The target is a PTS EIIB type-4 domain-containing protein from Bacillota.

Target sequence: MSIVLARIDDRLIHGQVMTSWLNYTGANRIIIIDDETANDTFLKMIVTSVAPANIKTEVFGTNDGVDAIKQLTEADKVIILAKSPEVYVALTNQGISLEKINIGGMGAKEGRTKFYKNISASSAEKESLKKLVDAGAAVTIQIIAEDKAIDVAKLLT

Starting minibinder sequence: MEGYSDKEQLEFVFAELEETLKPHPKLRKRFERYWNDNFGDEPNYKDALFVGRIFLKVVKEYIKRNQ

Predicted complex (target, then binder):
Amino acid sequence: MSIVLARIDDRLIHGQVMTSWLNYTGANRIIIIDDETANDTFLKMIVTSVAPANIKTEVFGTNDGVDAIKQLTEADKVIILAKSPEVYVALTNQGISLEKINIGGMGAKEGRTKFYKNISASSAEKESLKKLVDAGAAVTIQIIAEDKAIDVAKLLT
Amino acid sequence: MEGYSDKEQLEFVFAELEETLKPHPKLRKRFERYWNDNFGDEPNYKDALFVGRIFLKVVKEYIKRNQ
Repeated sequence: MSIVLARIDDRLIHGQVMTSWLNYTGANRIIIIDDETANDTFLKMIVTSVAPANIKTEVFGTNDGVDAIKQLTEADKVIILAKSPEVYVALTNQGISLEKINIGGMGAKEGRTKFYKNISASSAEKESLKKLVDAGAAVTIQIIAEDKAIDVAKLLT
Repeated sequence: MEGYSDKEQLEFVFAELEETLKPHPKLRKRFERYWNDNFGDEPNYKDALFVGRIFLKVVKEYIKRNQ
């Protein structure tokens, strides 16, 4: 299983941010796990069109996403994208092993409070992040690949 | 498009999006909601321009497929 990046970004795919990470990781696939996007043909067209044409980009709901990840081969270098940390908790609960989880975007919105610089989180999202840290994942904030990674475990105390 | 800032280029994209979406009010509402959820009032214009160009392409393709 070759997950090269597991990223939280509430906007899913961004232009230069995604180009930076594709170049850094050498990924050949993107798996987006988002129930809303998976059920909306227009949104699917948007998010799959943001990725370069040479990158196999797929959108799944959570259960189908687990199945897709379990079917990855050693030839796959996959970026997983999800909007929230609870998606990664669900993946972990279904047997997906995640060594590292990247926070790229969790912006201000209702129910969230400032967590670190431009990253905001709700109480439920902080609980999900803590579950991931407790399960052994290295959770870091890093918007682009060139940034210094910020350790989330230190911010959860 | 040398001589135009990212903001000016985005304005050109939005002008074309507005004309393209004019006869499609339901699709216009879906686009506006998605855009506002992702970019708000003061976007990073380089990122917004990149995504805006993709929106224009996808909107045109979606309309064509559903005619």

All structures and all gains or losses in binding described here are computed predictions, untested by experiment.

The starting binder is the first template, the best design so far. What follows from p.Asp37Lys, at a helix 2 position with no steady target contact?

Prediction: The modelled interface stays about the same, so the template is kept. Lys37 lies near the target's Lys83, but the like charges seem to cost little.

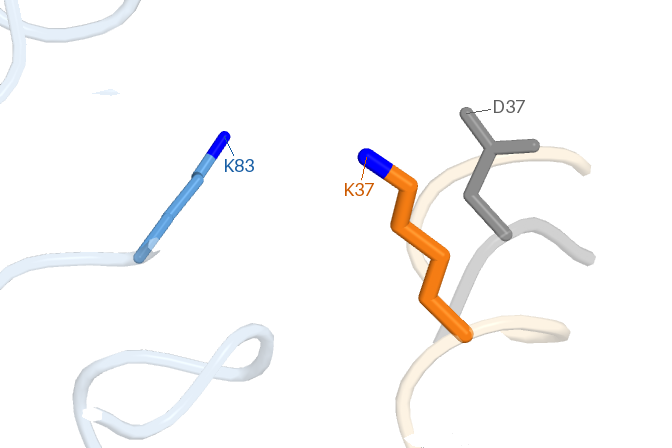
The p.Asp37Lys change near target Lys83, with the old side chain gray, the new one orange and the target blue. Only one of the repeated predictions is pictured each time, with dashes for its possible hydrogen bonds; the description keeps to bonds found in a majority of the models.

Arg65, in binder helix 3, grazes target Met45. What does p.Arg65Val do?

Prediction: Little changes, and the template stays. Val65 has no steady target contact, suggesting that the original touch contributes little.

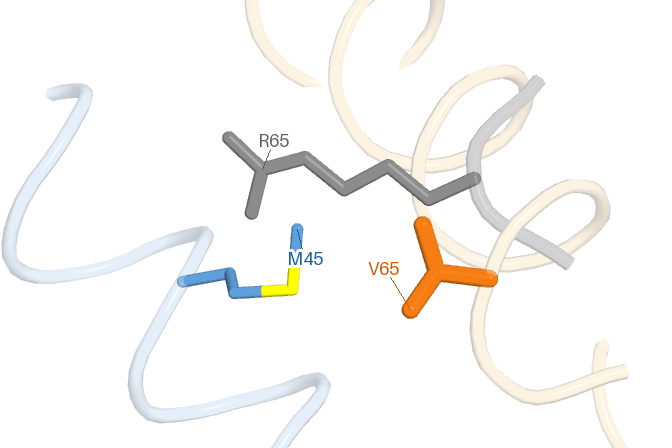
The p.Arg65Val change with target Met45.

Phe31 in binder helix 2 brushes target Phe42, while Tyr62 in helix 3 rests against target Phe42 and Met45. How does a variant with p.Phe31Met and p.Tyr62Ile fare?

Prediction: The modelled interface holds level, and neither change is kept. Met31 settles against Phe42 and Ile62 retains both partners, but binder Val59 loses Phe42. The gain and loss may cancel.

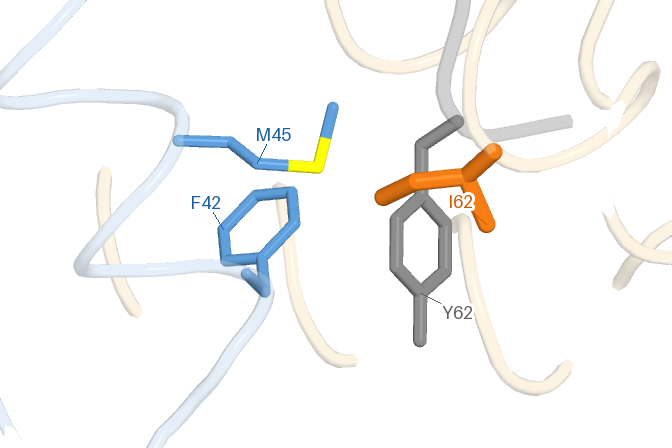
The p.Tyr62Ile change with target Phe42 and Met45.

What about p.Phe39Ala with p.Phe55Tyr, where Phe39 in helix 2 has no steady target contact and Phe55 in helix 3 lies against target Ile46?

Prediction: This variant roughly matches the template, which is retained. Ala39 makes no steady contact, Tyr55 still meets Ile46, and binder Phe31 engages target Phe42. Tyrosine probably offers much the same ring surface as phenylalanine.

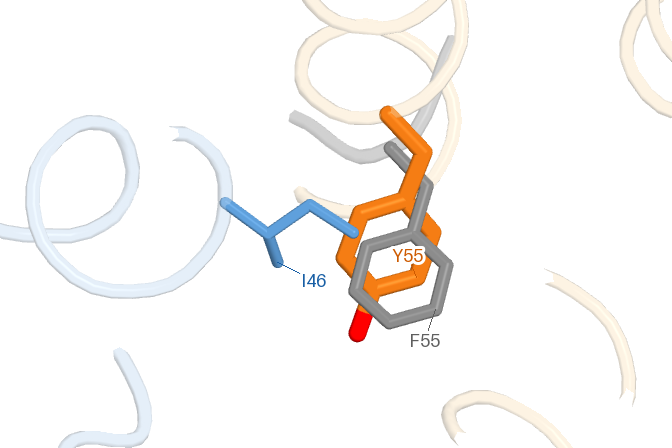
The p.Phe55Tyr change with target Ile46.

In binder helix 2, Leu27 touches target Phe42, and Tyr34 covers target Leu43 and Ile46. What comes of combining p.Leu27Gln and p.Tyr34Phe?

Prediction: The modelled interface deteriorates, and the pair is dropped. The binder cannot be placed reliably, so its new contacts are unknown. A polar glutamine beside Phe42, the missing tyrosine hydroxyl, or both could be responsible.

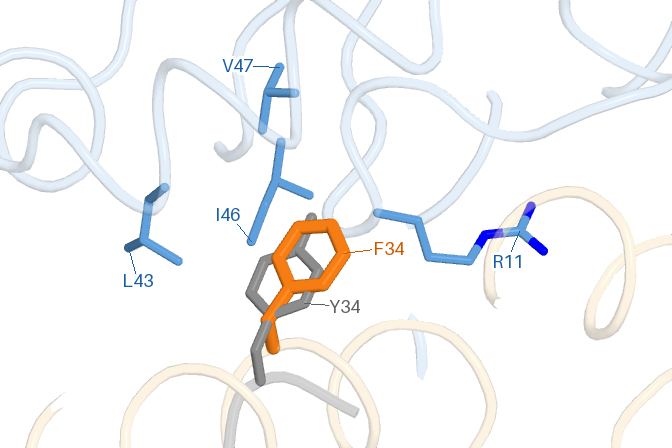
The p.Tyr34Phe change with target Arg11, Leu43, Ile46 and Val47.

In binder helix 3, Lys46 just reaches target Gln16, and Val59 sits against target Phe42. What happens with p.Lys46Ser and p.Val59Tyr?

Prediction: The modelled interface deteriorates sharply, so the template stands. No dependable binding arrangement emerges. Tyrosine may be too bulky beside Phe42, though its effect cannot be separated from that of losing the lysine.

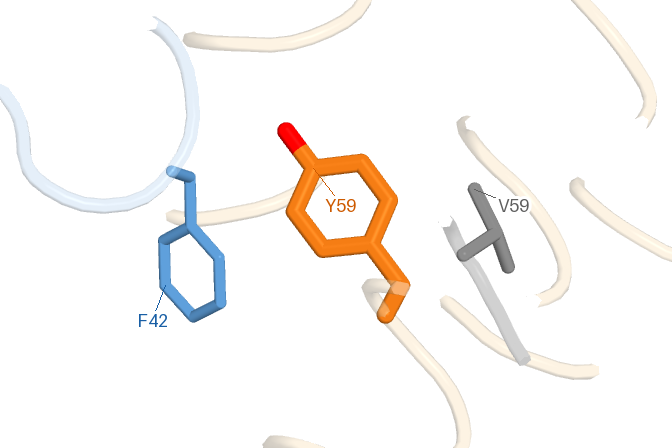
The p.Val59Tyr change with target Phe42.

Asn38 in binder helix 2 leans on target Arg11 and shares a backbone hydrogen bond with it, while Val58 in helix 3 contacts target Phe42, Met45 and Ile46. What do p.Asn38Glu and p.Val58Phe do together?

Prediction: Both are set aside, as the modelled interface deteriorates and the binder's placement becomes uncertain. Phenylalanine might crowd a snug hydrophobic site, or glutamate might disturb the fit around Arg11.

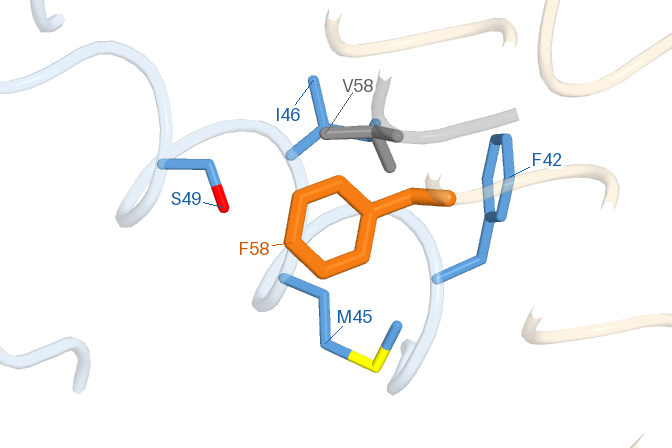
The p.Val58Phe change with target Phe42, Met45, Ile46 and Ser49.

Glu61 in binder helix 3 lies along target Met45. What is the effect of p.Glu61Met?

Prediction: There is no clear difference, and the template remains. Met61 also touches Met45, but binder Tyr62 loses that contact, perhaps offsetting any benefit from a more hydrophobic side chain.

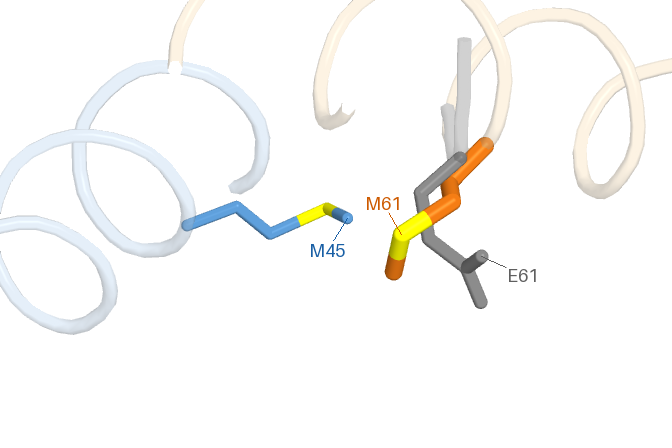
The p.Glu61Met change with target Met45.

In binder helix 3, Asp47 contacts target Gln16, and Phe55 contacts target Ile46. How does p.Asp47Glu with p.Phe55Leu fare?

Prediction: The modelled interface improves greatly, and this variant becomes the template. Glu47 forms a salt bridge with target Arg11, while Leu55 keeps the Ile46 contact. Glutamate's extra reach and leucine's smaller bulk are both plausible causes, but neither is tested alone.

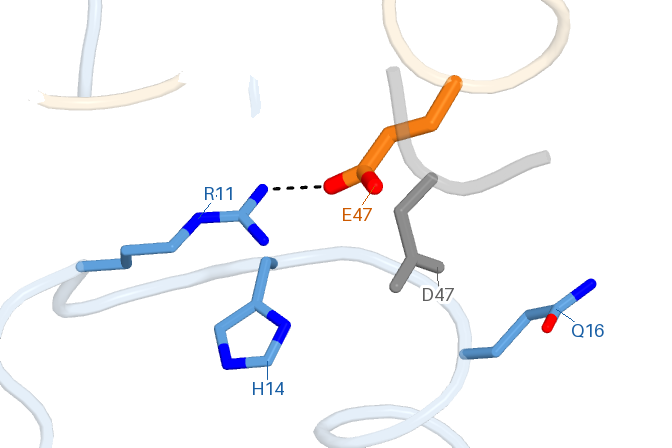
The p.Asp47Glu change with target Arg11, His14 and Gln16.

Binder Tyr34 still covers target Leu43 and Ile46. What does p.Tyr34Leu do?

Prediction: The modelled interface deteriorates, so tyrosine stays. Leu34 keeps both partners and reaches target Ile13, as do binder Asn38 and Val51, but binder Val58 loses target Phe42. Tyrosine may hold the binder in a better orientation, which added contacts do not make up for.

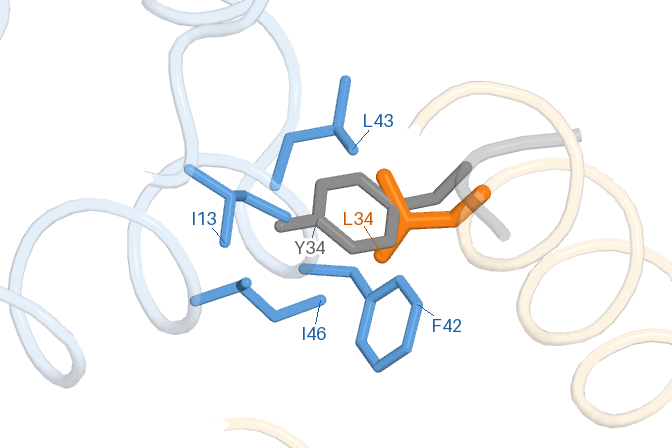
The p.Tyr34Leu change with target Ile13, Phe42, Leu43 and Ile46.

In this template, binder Phe31 rests against target Phe42. What follows from p.Phe31Ala?

Prediction: The modelled interface improves, and Ala31 joins the template. It still touches Phe42, so the contacts do not explain the gain. A small side chain may leave the target's ring more room.

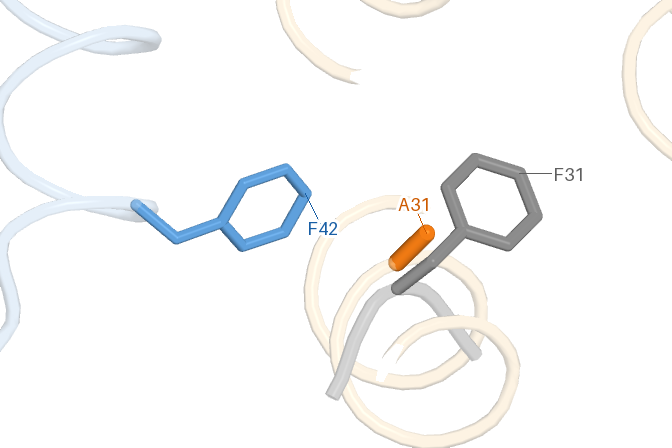
The p.Phe31Ala change with target Phe42.

What about p.Ala48Leu, at a helix 3 position with no steady target contact?

Prediction: The modelled interface is essentially unchanged, and alanine is retained. Leu48 also lacks a steady partner, which may explain the tolerance. Binder Phe39 gains contact with target Arg11 and binder Glu42 forms a salt bridge to it, without evident benefit.

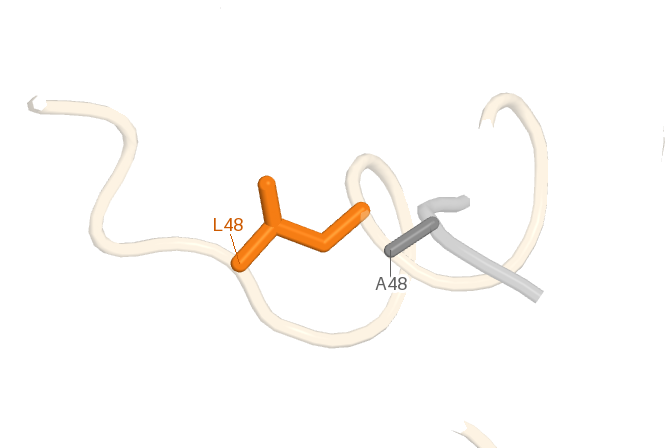
The p.Ala48Leu change, with no target residue near enough to draw.

Arg30 in binder helix 2 forms a salt bridge with target Asp40 and touches target Phe42, while Tyr45 in helix 3 has no steady target contact. What do p.Arg30Lys and p.Tyr45Ala bring?

Prediction: The result is about even, leaving the template in place. Lys30 lies against both partners and preserves the salt bridge, and Ala45 stays unengaged. Either positive side chain appears to serve at position 30.

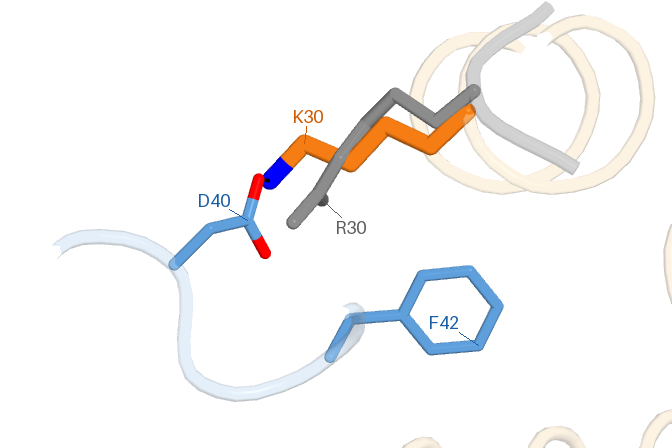
The p.Arg30Lys change with target Asp40 and Phe42.

In the current template, binder Glu47 lies against target Gly15. What happens with p.Glu47Leu?

Prediction: The modelled interface holds steady, and glutamate stays. Leu47 only skims target Arg11, His14 and Gly15, while binder Phe39 gains contact with Arg11 and binder Glu42 a salt bridge to it. Charge at position 47 seems dispensable, perhaps because these neighbours compensate.

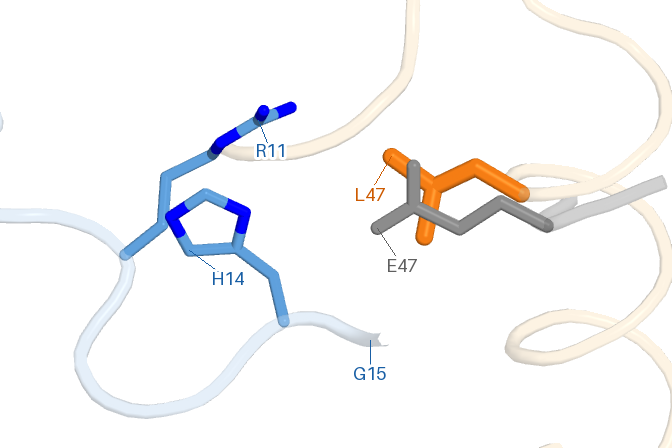
The p.Glu47Leu change with target Arg11, His14 and Gly15.

And p.Glu47Ser, replacing the same glutamate beside target Gly15?

Prediction: Here the modelled interface deteriorates, and the change is discarded. Ser47 makes no steady target contact. Since leucine is tolerated, lost reach is a likelier cause than lost charge.

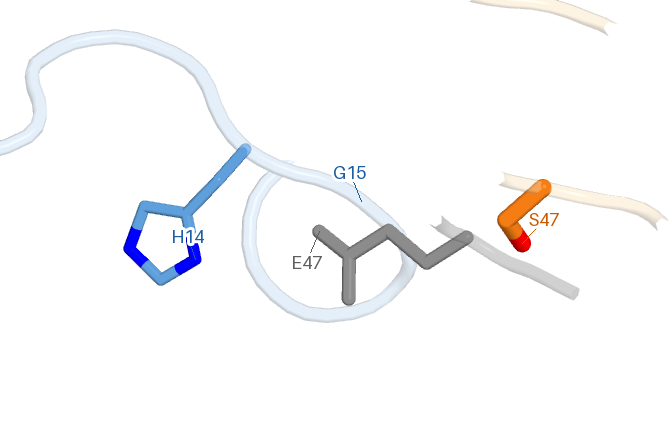
The p.Glu47Ser change with target His14 and Gly15.

What if p.Glu47Ser, beside target Gly15, is joined by p.Val58Glu, where valine nestles among target Phe42, Met45 and Ile46?

Prediction: The modelled interface deteriorates severely, and neither change is kept. Ser47 again lacks a partner. Glu58 retains Met45 and Ile46 and hydrogen-bonds to target Ser49, but loses Phe42. Binder Glu61 and Tyr62 also lose target Met45 and Thr41, respectively. The drop exceeds that for serine alone, probably because burying a charge in this hydrophobic patch is costly.

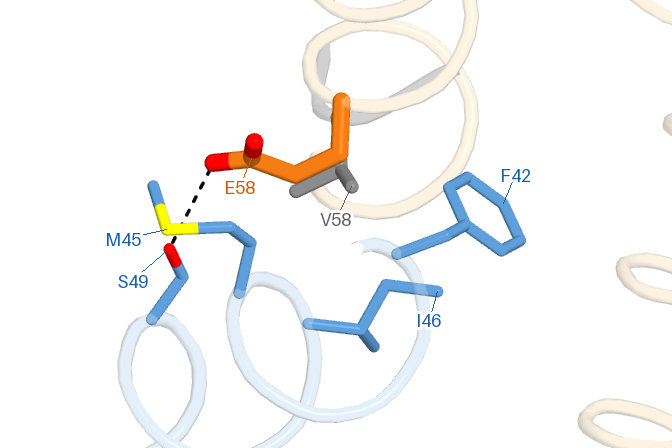
The p.Val58Glu change with target Phe42, Met45, Ile46 and Ser49.

Val51 in binder helix 3 has no steady target contact. What does p.Val51Met do?

Prediction: With methionine the modelled interface improves, making this the template. Met51 reaches target His14 and Val50. Binder Phe39 now meets target Arg11 and His14, and binder Glu42, in a loop, forms a salt bridge with Arg11. The longer, flexible side chain probably fills a gap that valine leaves open.

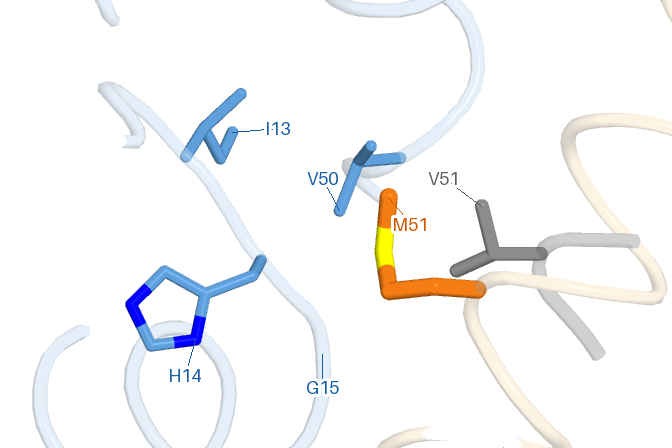
The p.Val51Met change with target Ile13, His14, Gly15 and Val50.

Which variant is best overall?

Prediction: The one carrying p.Phe31Ala, p.Asp47Glu, p.Val51Met and p.Phe55Leu. Its interface is modelled with confidence and improves greatly on the start.

Final sequence: MEGYSDKEQLEFVFAELEETLKPHPKLRKRAERYWNDNFGDEPNYKEALFMGRILLKVVKEYIKRNQ

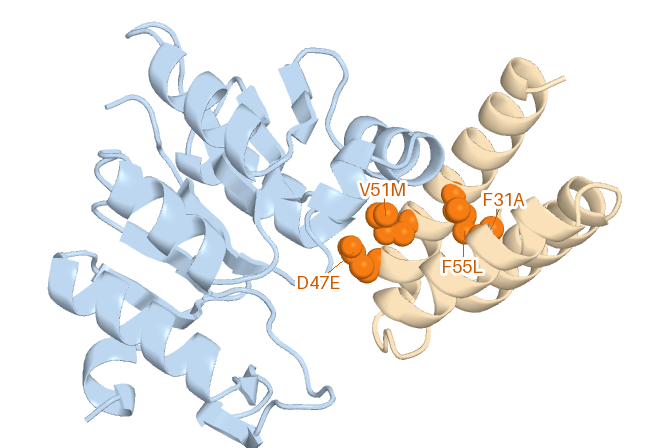
The final complex, with the target pale blue, the binder pale orange and side chains that differ from the start as orange spheres.

What does this target want from a binder?

Prediction: The models favor hydrophobic cover for the target's helical patch of Phe42, Leu43, Met45, Ile46 and Val50. Binder Leu27, Tyr34, Phe50, Ile54, Leu55, Val58, Val59 and Tyr62 supply much of it, helped by a small residue at 31 and a long nonpolar one at 51. For the target's loops, they favor a positive residue at binder position 30 facing Asp40, and binder Asn38, Phe39 and Glu42 around Arg11. Binder position 47 seems to need reach: in the final model its glutamate hydrogen-bonds to target His14 and the backbone of Gly15 and Gln16.

The predictions disfavor leucine at binder position 34, serine at 47 and negative charge at 58. Glutamine at 27, phenylalanine at 34, glutamate at 38, serine at 46 and aromatic rings at 58 or 59 also warrant caution, though each appears only alongside another change.